A minibinder against bacterial S-adenosylmethionine decarboxylase proenzyme

This site on bacterial S-adenosylmethionine decarboxylase proenzyme is built mostly from beta strands, and it mixes methionine, valine and aromatic side chains with histidines and other polar groups. A binder has to cover the nonpolar surface without leaving those polar groups cut off from both water and hydrogen-bonding partners.

The target sequence was: MRALGRHLLCEYHGCDRELLNRPEAIRTHLLAAVTKAGATPVQDMVHAFSPHGVTGVVVIEESHFSIHTWPEYGYAAVDLFTCGETVDPWIAFEHLSRELRAASHSVIEMRRGLLPAPDGKLPHKPVV

The starting 70-residue minibinder was: GALRLSSRQAYVVSIMIEVILILEDDEEEAYEILLHVFRRVAPGGSEAEWEEAAEEKLEEWVEEQRRRNS

Here is the predicted structure of the unmutated complex.
């Protein structure tokens, strides 16, 4: 099976708790992770939950990067889903580890060949 | 009238809603999130169009929550 996409499921522990509860910082770091990995953001949004916690998402052409934070535990769950060969999600993983000041992490890489959007492209892009 | 989304806008909305609402269980918070998503993704719409789209999506989300809890 040839891998057409890469999905990093990242767990970050011992993160900076105050930083994990700042939506603007999370947005900034997630966008930077996307661009350093070689992807181009299409749209982004962050949401702050009450009483704490942030979710951020950056949509890229045929996939997305997302983060969910639990400041009360110093914990963040990150999905780095990429398609194509020019995007390296491990660069995004390492960037976020540094910026969130994670004390430890675990990561699983799943290589995906067949997704609901074949070849990882947006479903309605014309091929010319 | 109803909010018109391009295929790209609809895809972006679906991803943002799924990611952001996955941890939400409060209807009023879910509505505000949905409204924010449509305003951000489809800035050419009107307030009435965004509100209608958010209400329609909220009904879908509520029905989905009901199925999960039954």
């Amino acid at each position: 099976m040839r891998a057409l996409g890469r999905h990093l499921l990242c767990e970050y522990h011992g993160c900076d708790r105050e930083l994990l509860n700042r939506p603007e910082a999370i947005r900034t770091h997630l966008l930077a992770a996307v661009t350093k990995a070689g992807a181009t953001p299409v749209q982004d949004m962050v949401h702050a939950f009450s009483p704490h916690g942030v979710t951020g998402v950056v949509v890229i052409e045929e996939s997305h990067f997302s983060i969910h934070t639990w400041p009360e535990y110093g914990y963040a769950a990150v999905d780095l889903f990429t398609c194509g060969e020019t995007v390296d999600p491990w660069i995004a993983f390492e960037h976020l580890s540094r910026e969130l000041r994670a004390a430890s992490h675990s990561v699983i890489e799943m290589r995906r060949g067949l997704l609901p959007a074949p070849d990882g492209k947006l479903p309605h892009k014309p091929v010319v | 009238g109803a909010l018109r989304l391009s295929s790209r806008q609809a895809y972006v909305v679906s991803i943002m809603i799924e990611v952001i609402l996955i941890l939400e269980d409060d209807e009023e918070e879910a509505y505000e999130i949905l409204l924010h998503v449509f305003r951000r993704v489809a800035p050419g719409g009107s307030e009435a169009e965004w509100e209608e789209a958010a209400e329609e999506k909220l009904e879908e989300w509520v029905e989905e929550q009901r199925r999960r809890n039954s």

Nothing here was measured: the structures were computed, and each effect on binding reflects a model's assessment of the predicted interface.

The binder's first helix lay across target Val57 and Val59, the following loop reached target Phe49, His68 and Trp70, and the second helix covered target Met45 and His47. Each mutant was made from the best design so far and compared with it.

The predicted effect of I22E was to weaken binding greatly. Binder Ile22, in the first helix, had only grazed target His68, yet the mutant could not be placed reliably on the target. So faint a contact explains little, though a charge beside the interface may have been costly.

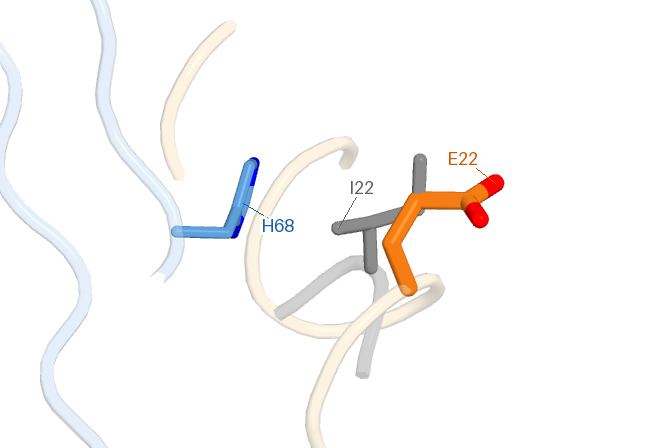
I22E beside target His68, with the old side chain in gray, the new one in orange and the target in blue. Throughout, dashed lines are the polar contacts of just the one model drawn; some don't hold up in repeat predictions, and the text doesn't count them.

The model estimated that I20L sharply diminished binding. Ile20, in the binder's first helix, had rested against target Met45, His47 and Val57, and with leucine no dependable complex emerged. The two side chains are isomers, which suggests that this particular design was sensitive to where the chain branched.

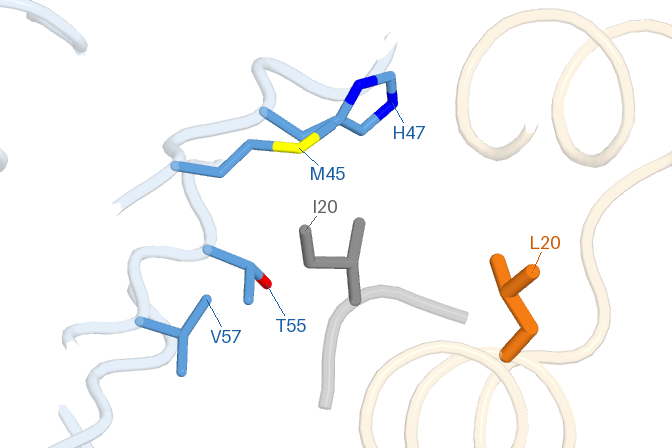
I20L among target Met45, His47, Thr55 and Val57.

After I33S, the predicted affinity was much lower. Ile33, on the binder's second helix, had leaned on target His47, whereas the mutant's position was uncertain. Serine is small, polar and less inclined to form a helix, so it probably left the ring uncovered and may have loosened the binder too.

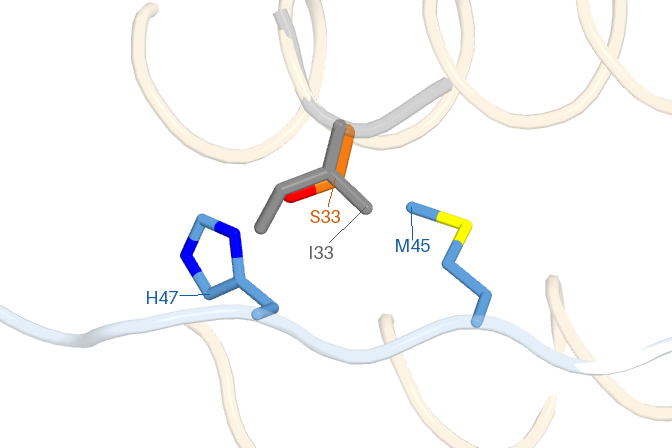
I33S with target Met45 and His47.

In the E29L mutant, computed recognition was far poorer than in the starting design. Binder Glu29, also in the second helix, had just brushed target His47, and leucine gave no trustworthy arrangement. Perhaps this spot benefited from a hydrogen-bond acceptor near the histidine.

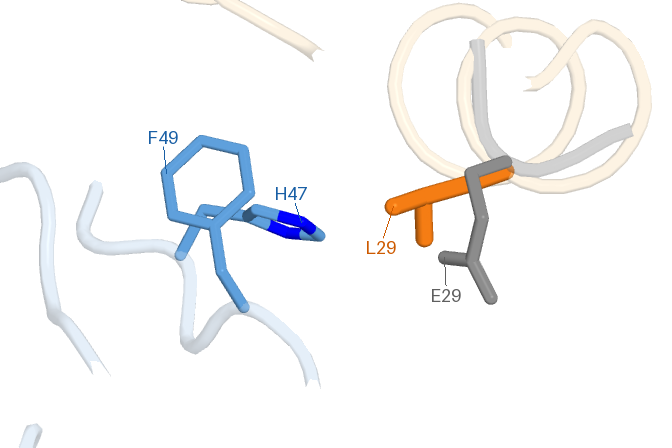
E29L near target His47 and Phe49.

S7R was predicted to weaken binding severely. Ser7, in the binder's first helix, had no lasting contact with the target, and the mutant had no well-defined binding mode. The contacts did not explain this loss.

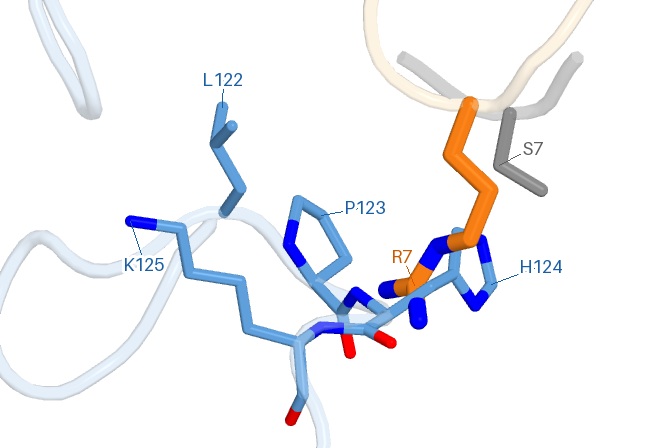
S7R with target Leu122, Pro123, His124 and Lys125.

By the model's estimate, V37I boosted binding, and this mutant became the best design so far. Both side chains reached from the binder's second helix to target Met45, and binder Met16 now also touched target Asp44. Isoleucine keeps valine's branching and adds one carbon, which plausibly filled spare room beside the methionine.

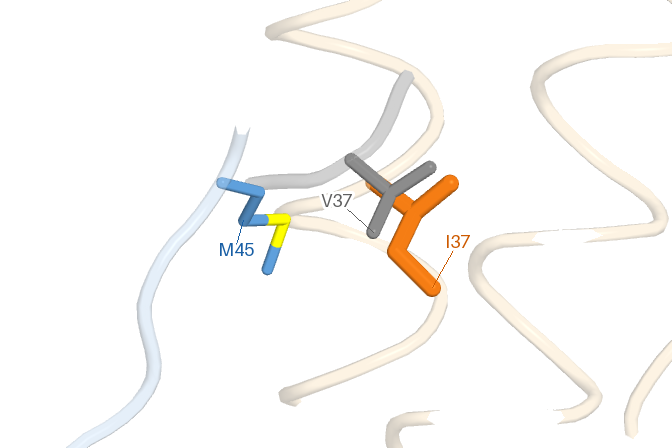
V37I against target Met45.

With E24V added to that design, the expected affinity was much lower. Glu24, in the binder's loop, had been at the very edge of target Phe49, and the mutant could not be positioned with confidence. Valine is ordinarily a reasonable neighbour for an aromatic ring, so the local chemistry offered no clear reason.

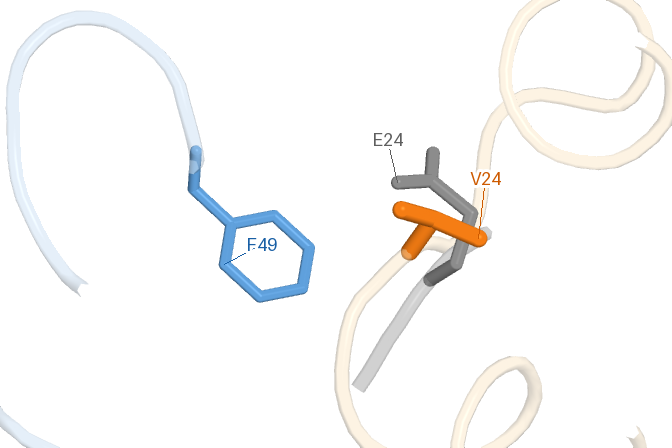
E24V beside target Phe49.

Predicted recognition in the L23E mutant was about equal to that of the best design so far, and leucine was retained. Binder Leu23 had stretched from the loop to target His68 and Trp70, while glutamate held no steady contact. Elsewhere, binder Glu29 gained a hydrogen bond to target His47 and binder Arg40 settled against target Asp44, which may have compensated.

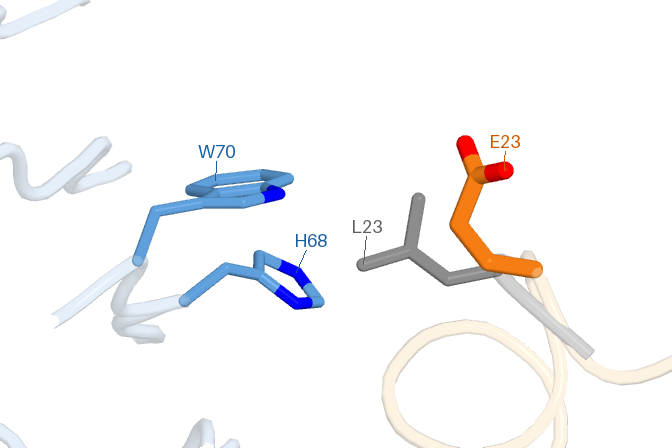
L23E with target His68 and Trp70.

The computed effect of R8I was a large loss of binding. Arg8, in the binder's first helix, had lain against target Val42, and isoleucine left the complex poorly defined. Arginine's long, flexible stem can touch a nonpolar residue while its charge stays in water, an arrangement that isoleucine presumably could not reproduce.

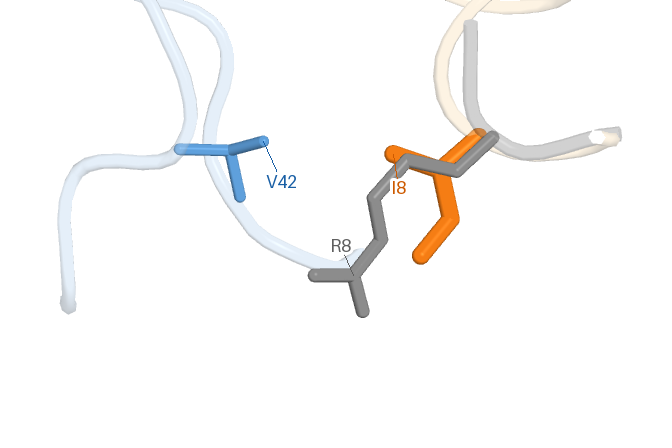
R8I next to target Val42.

The model judged that I15Q greatly diminished binding. Binder Ile15 had joined the first helix to target Val59 and His64, and no convincing placement was found with glutamine. An amide pressed against valine would give up water without gaining a hydrogen bond from that side chain, a likely source of the penalty.

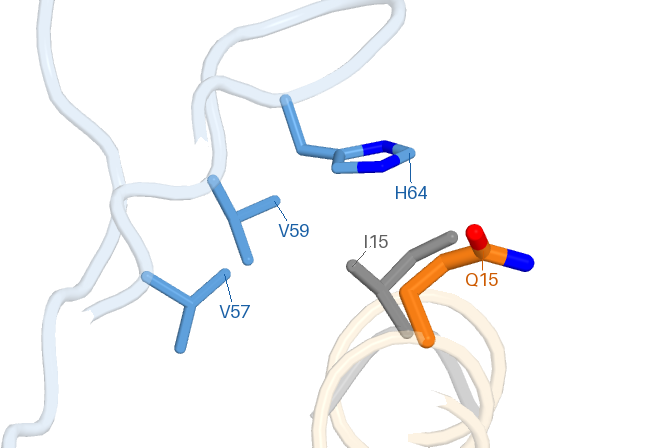
I15Q among target Val57, Val59 and His64.

After E59R, the predicted affinity was about the same, and the mutation was not kept. Neither glutamate nor arginine at this position in the binder's third helix made sustained contact with the target, which is probably why even a charge reversal mattered so little.

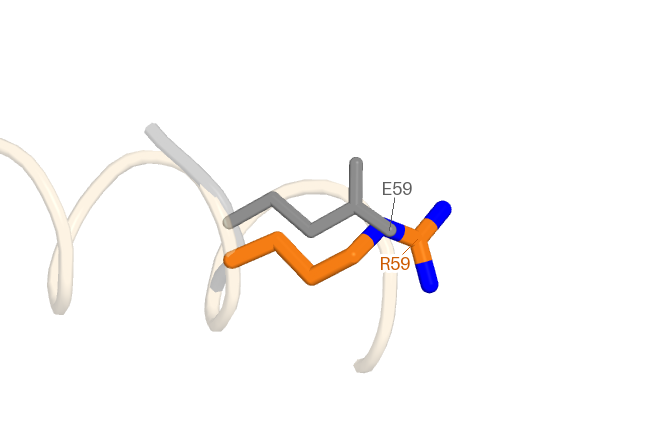
E59R, with no target residue close enough to be drawn.

In the I37E mutant, modelled recognition was far poorer than in the best design so far. Binder Ile37 had sat against target Met45, and with glutamate the binder's placement became unreliable. Burying a carboxylate against methionine, with no countercharge from that partner, was probably too expensive.

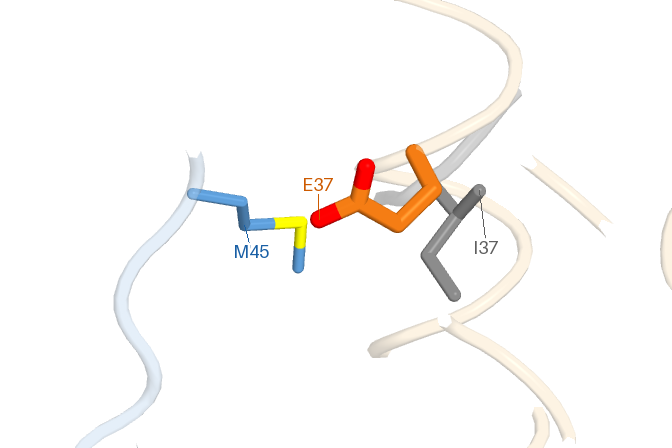
I37E against target Met45.

H36E was predicted to strengthen binding, and it was carried forward with V37I. On the binder's second helix, glutamate touched target Met45 just as histidine had. Binder Glu24 gained contact with target Phe49, while binder Tyr11 and Met16 lost their contacts with target Val59 and Asp44, respectively. Binder Arg40 also no longer lay close to target Arg27. An acid one turn from that binder arginine may have eased the repulsion between the positive charges, although several contacts shifted together.

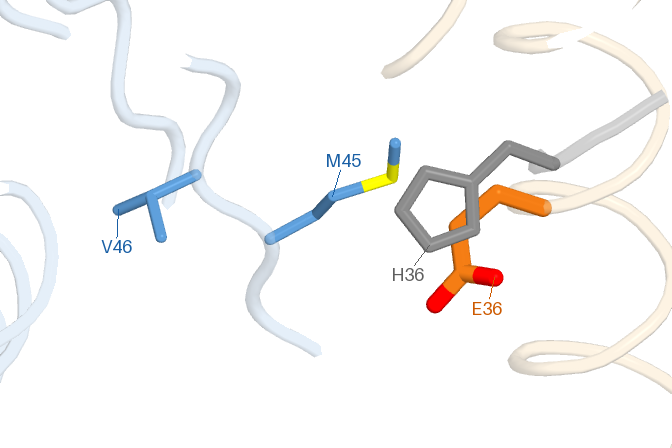
H36E with target Met45 and Val46.

On this background, the model estimated that I20L boosted binding, and the mutation was kept. Binder Leu20 still met target Met45 and Val57 but exchanged His47 for Thr55. Binder Tyr11 picked up target Glu62, and binder Glu24 drew away from target Phe49. The same mutation had fared very badly in the starting design, so V37I, H36E or both had apparently allowed the interface to accommodate leucine's shape.

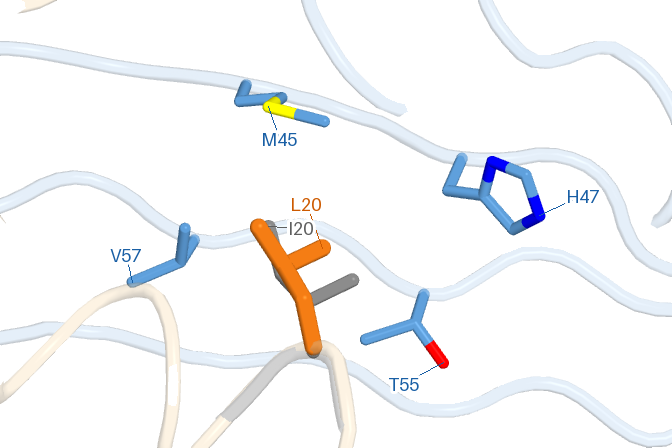
I20L with target Met45, His47, Thr55 and Val57.

After R40L, the computed affinity was much lower. Arg40, in the binder's second helix, had made a backbone hydrogen bond to target Gln43, bonded to the backbone of target Asp44 and lain along target Met45. The mutant yielded no credible complex. Leucine might mimic the nonpolar stem, but its side chain cannot donate hydrogen bonds, which likely accounted for the loss.

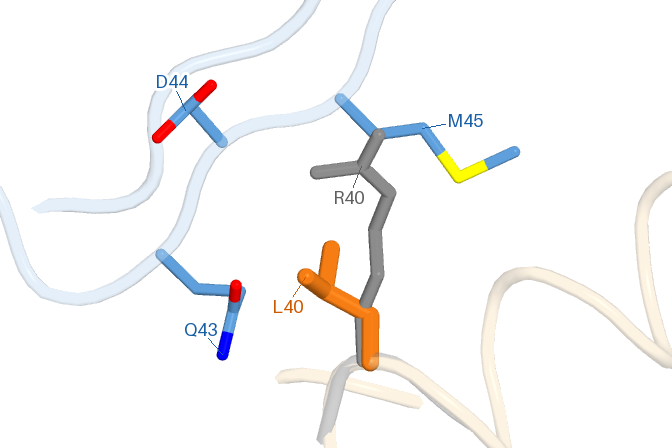
R40L beside target Gln43, Asp44 and Met45.

In the E24D mutant, predicted recognition roughly matched that of the best design so far, so glutamate stayed. The shorter aspartate turned a glancing contact with target Phe49 into a real one, and binder Glu29 reached the ring as well. Any gain may have been offset by holding a charge against a nonpolar surface.

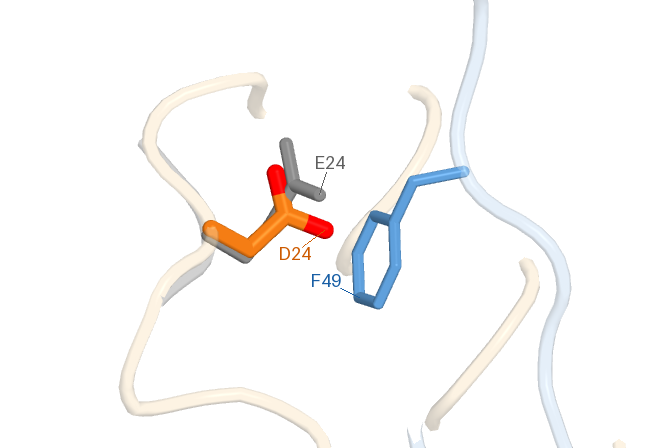
E24D next to target Phe49.

The predicted effect of E24V, now in the presence of H36E and I20L, was to strengthen binding, and it was adopted. Binder Val24 rested on target Phe49, which glutamate had only skimmed, and binder Glu29 joined it there. Binder Val41 lost contact with target Gln43, and binder Arg40 again approached target Arg27. Since aspartate had reached the same ring without benefit, valine's nonpolar character probably helped. Its earlier failure suggests that this depended on one or both intervening mutations.

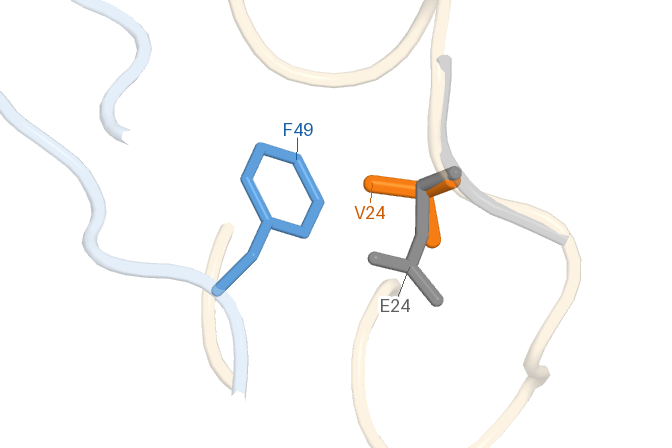
E24V with target Phe49.

According to the model, I37W drastically diminished binding. Binder Ile37 had nestled against target Met45, whereas the tryptophan mutant had no reliable orientation. Together with the valine and glutamate results, this pointed to a nonpolar space with room for isoleucine but too little for an indole ring.

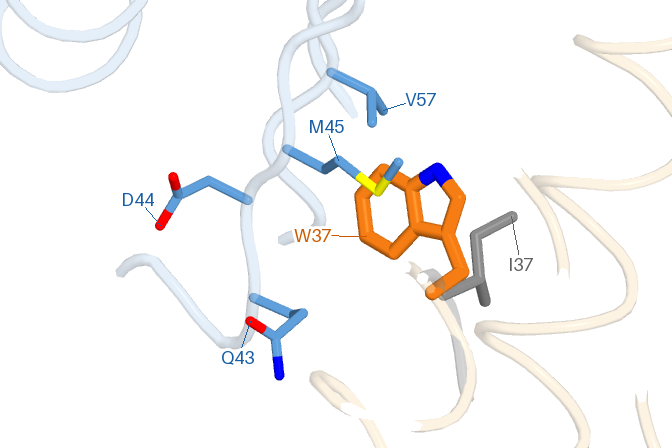
I37W among target Gln43, Asp44, Met45 and Val57.

After Y11L, the expected affinity was essentially unchanged, and tyrosine was retained. Tyr11, in the binder's first helix, had touched target Glu62 and hydrogen-bonded to its backbone, while leucine made no persistent contact. That bond evidently contributed little, perhaps because water could take its place.

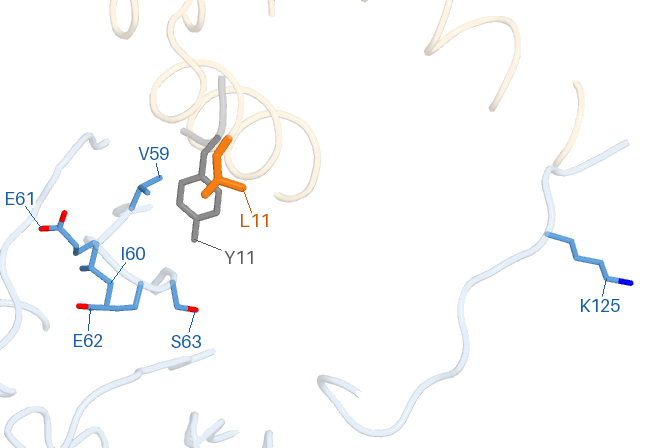
Y11L near target Val59, Ile60, Glu61, Glu62, Ser63 and Lys125.

The best design overall combined I20L, E24V, H36E and V37I. It was predicted to bind far better than the start, with a confidently modelled interface.

Its sequence was: GALRLSSRQAYVVSIMIEVLLILVDDEEEAYEILLEIFRRVAPGGSEAEWEEAAEEKLEEWVEEQRRRNS

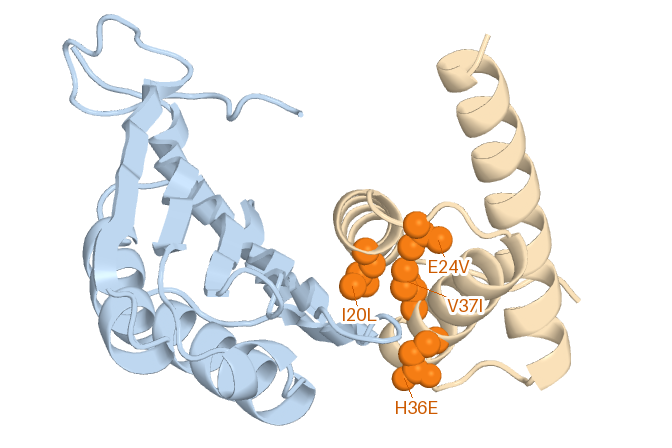
The whole final complex, with the target in pale blue, the binder in pale orange and the side chains that differ from the start as orange spheres.

Taken together, the predictions favored medium-sized nonpolar side chains over the target's strands. Binder Val12, Ile15, Met16, Val19 and Leu20 covered the patch around target Met45, Val57 and Val59, although positions 12, 16 and 19 were never varied. From the second helix, the preferred contacts were binder Ile33 on target His47 and binder Ile37 on target Met45, while the loop did best with Val24 on target Phe49. Binder Leu20 and Val24 were favored only after other mutations were in place, so neither should be assumed to transfer alone.

Around that core, the predictions favored charged residues with reach: binder Arg40 for the backbone near target Asp44, binder Glu29 for a hydrogen bond to target His47, binder Glu36 beside target Met45, and binder Arg8 over isoleucine. Binder positions 11, 23 and 59 tolerated the replacements tried. The changes to avoid, on this computed evidence, were polar or charged substitutes for the binder's isoleucines at 15, 22, 33 and 37, a bulky ring at 37, arginine at 7, and aliphatic side chains in place of the charges at 8, 29 and 40.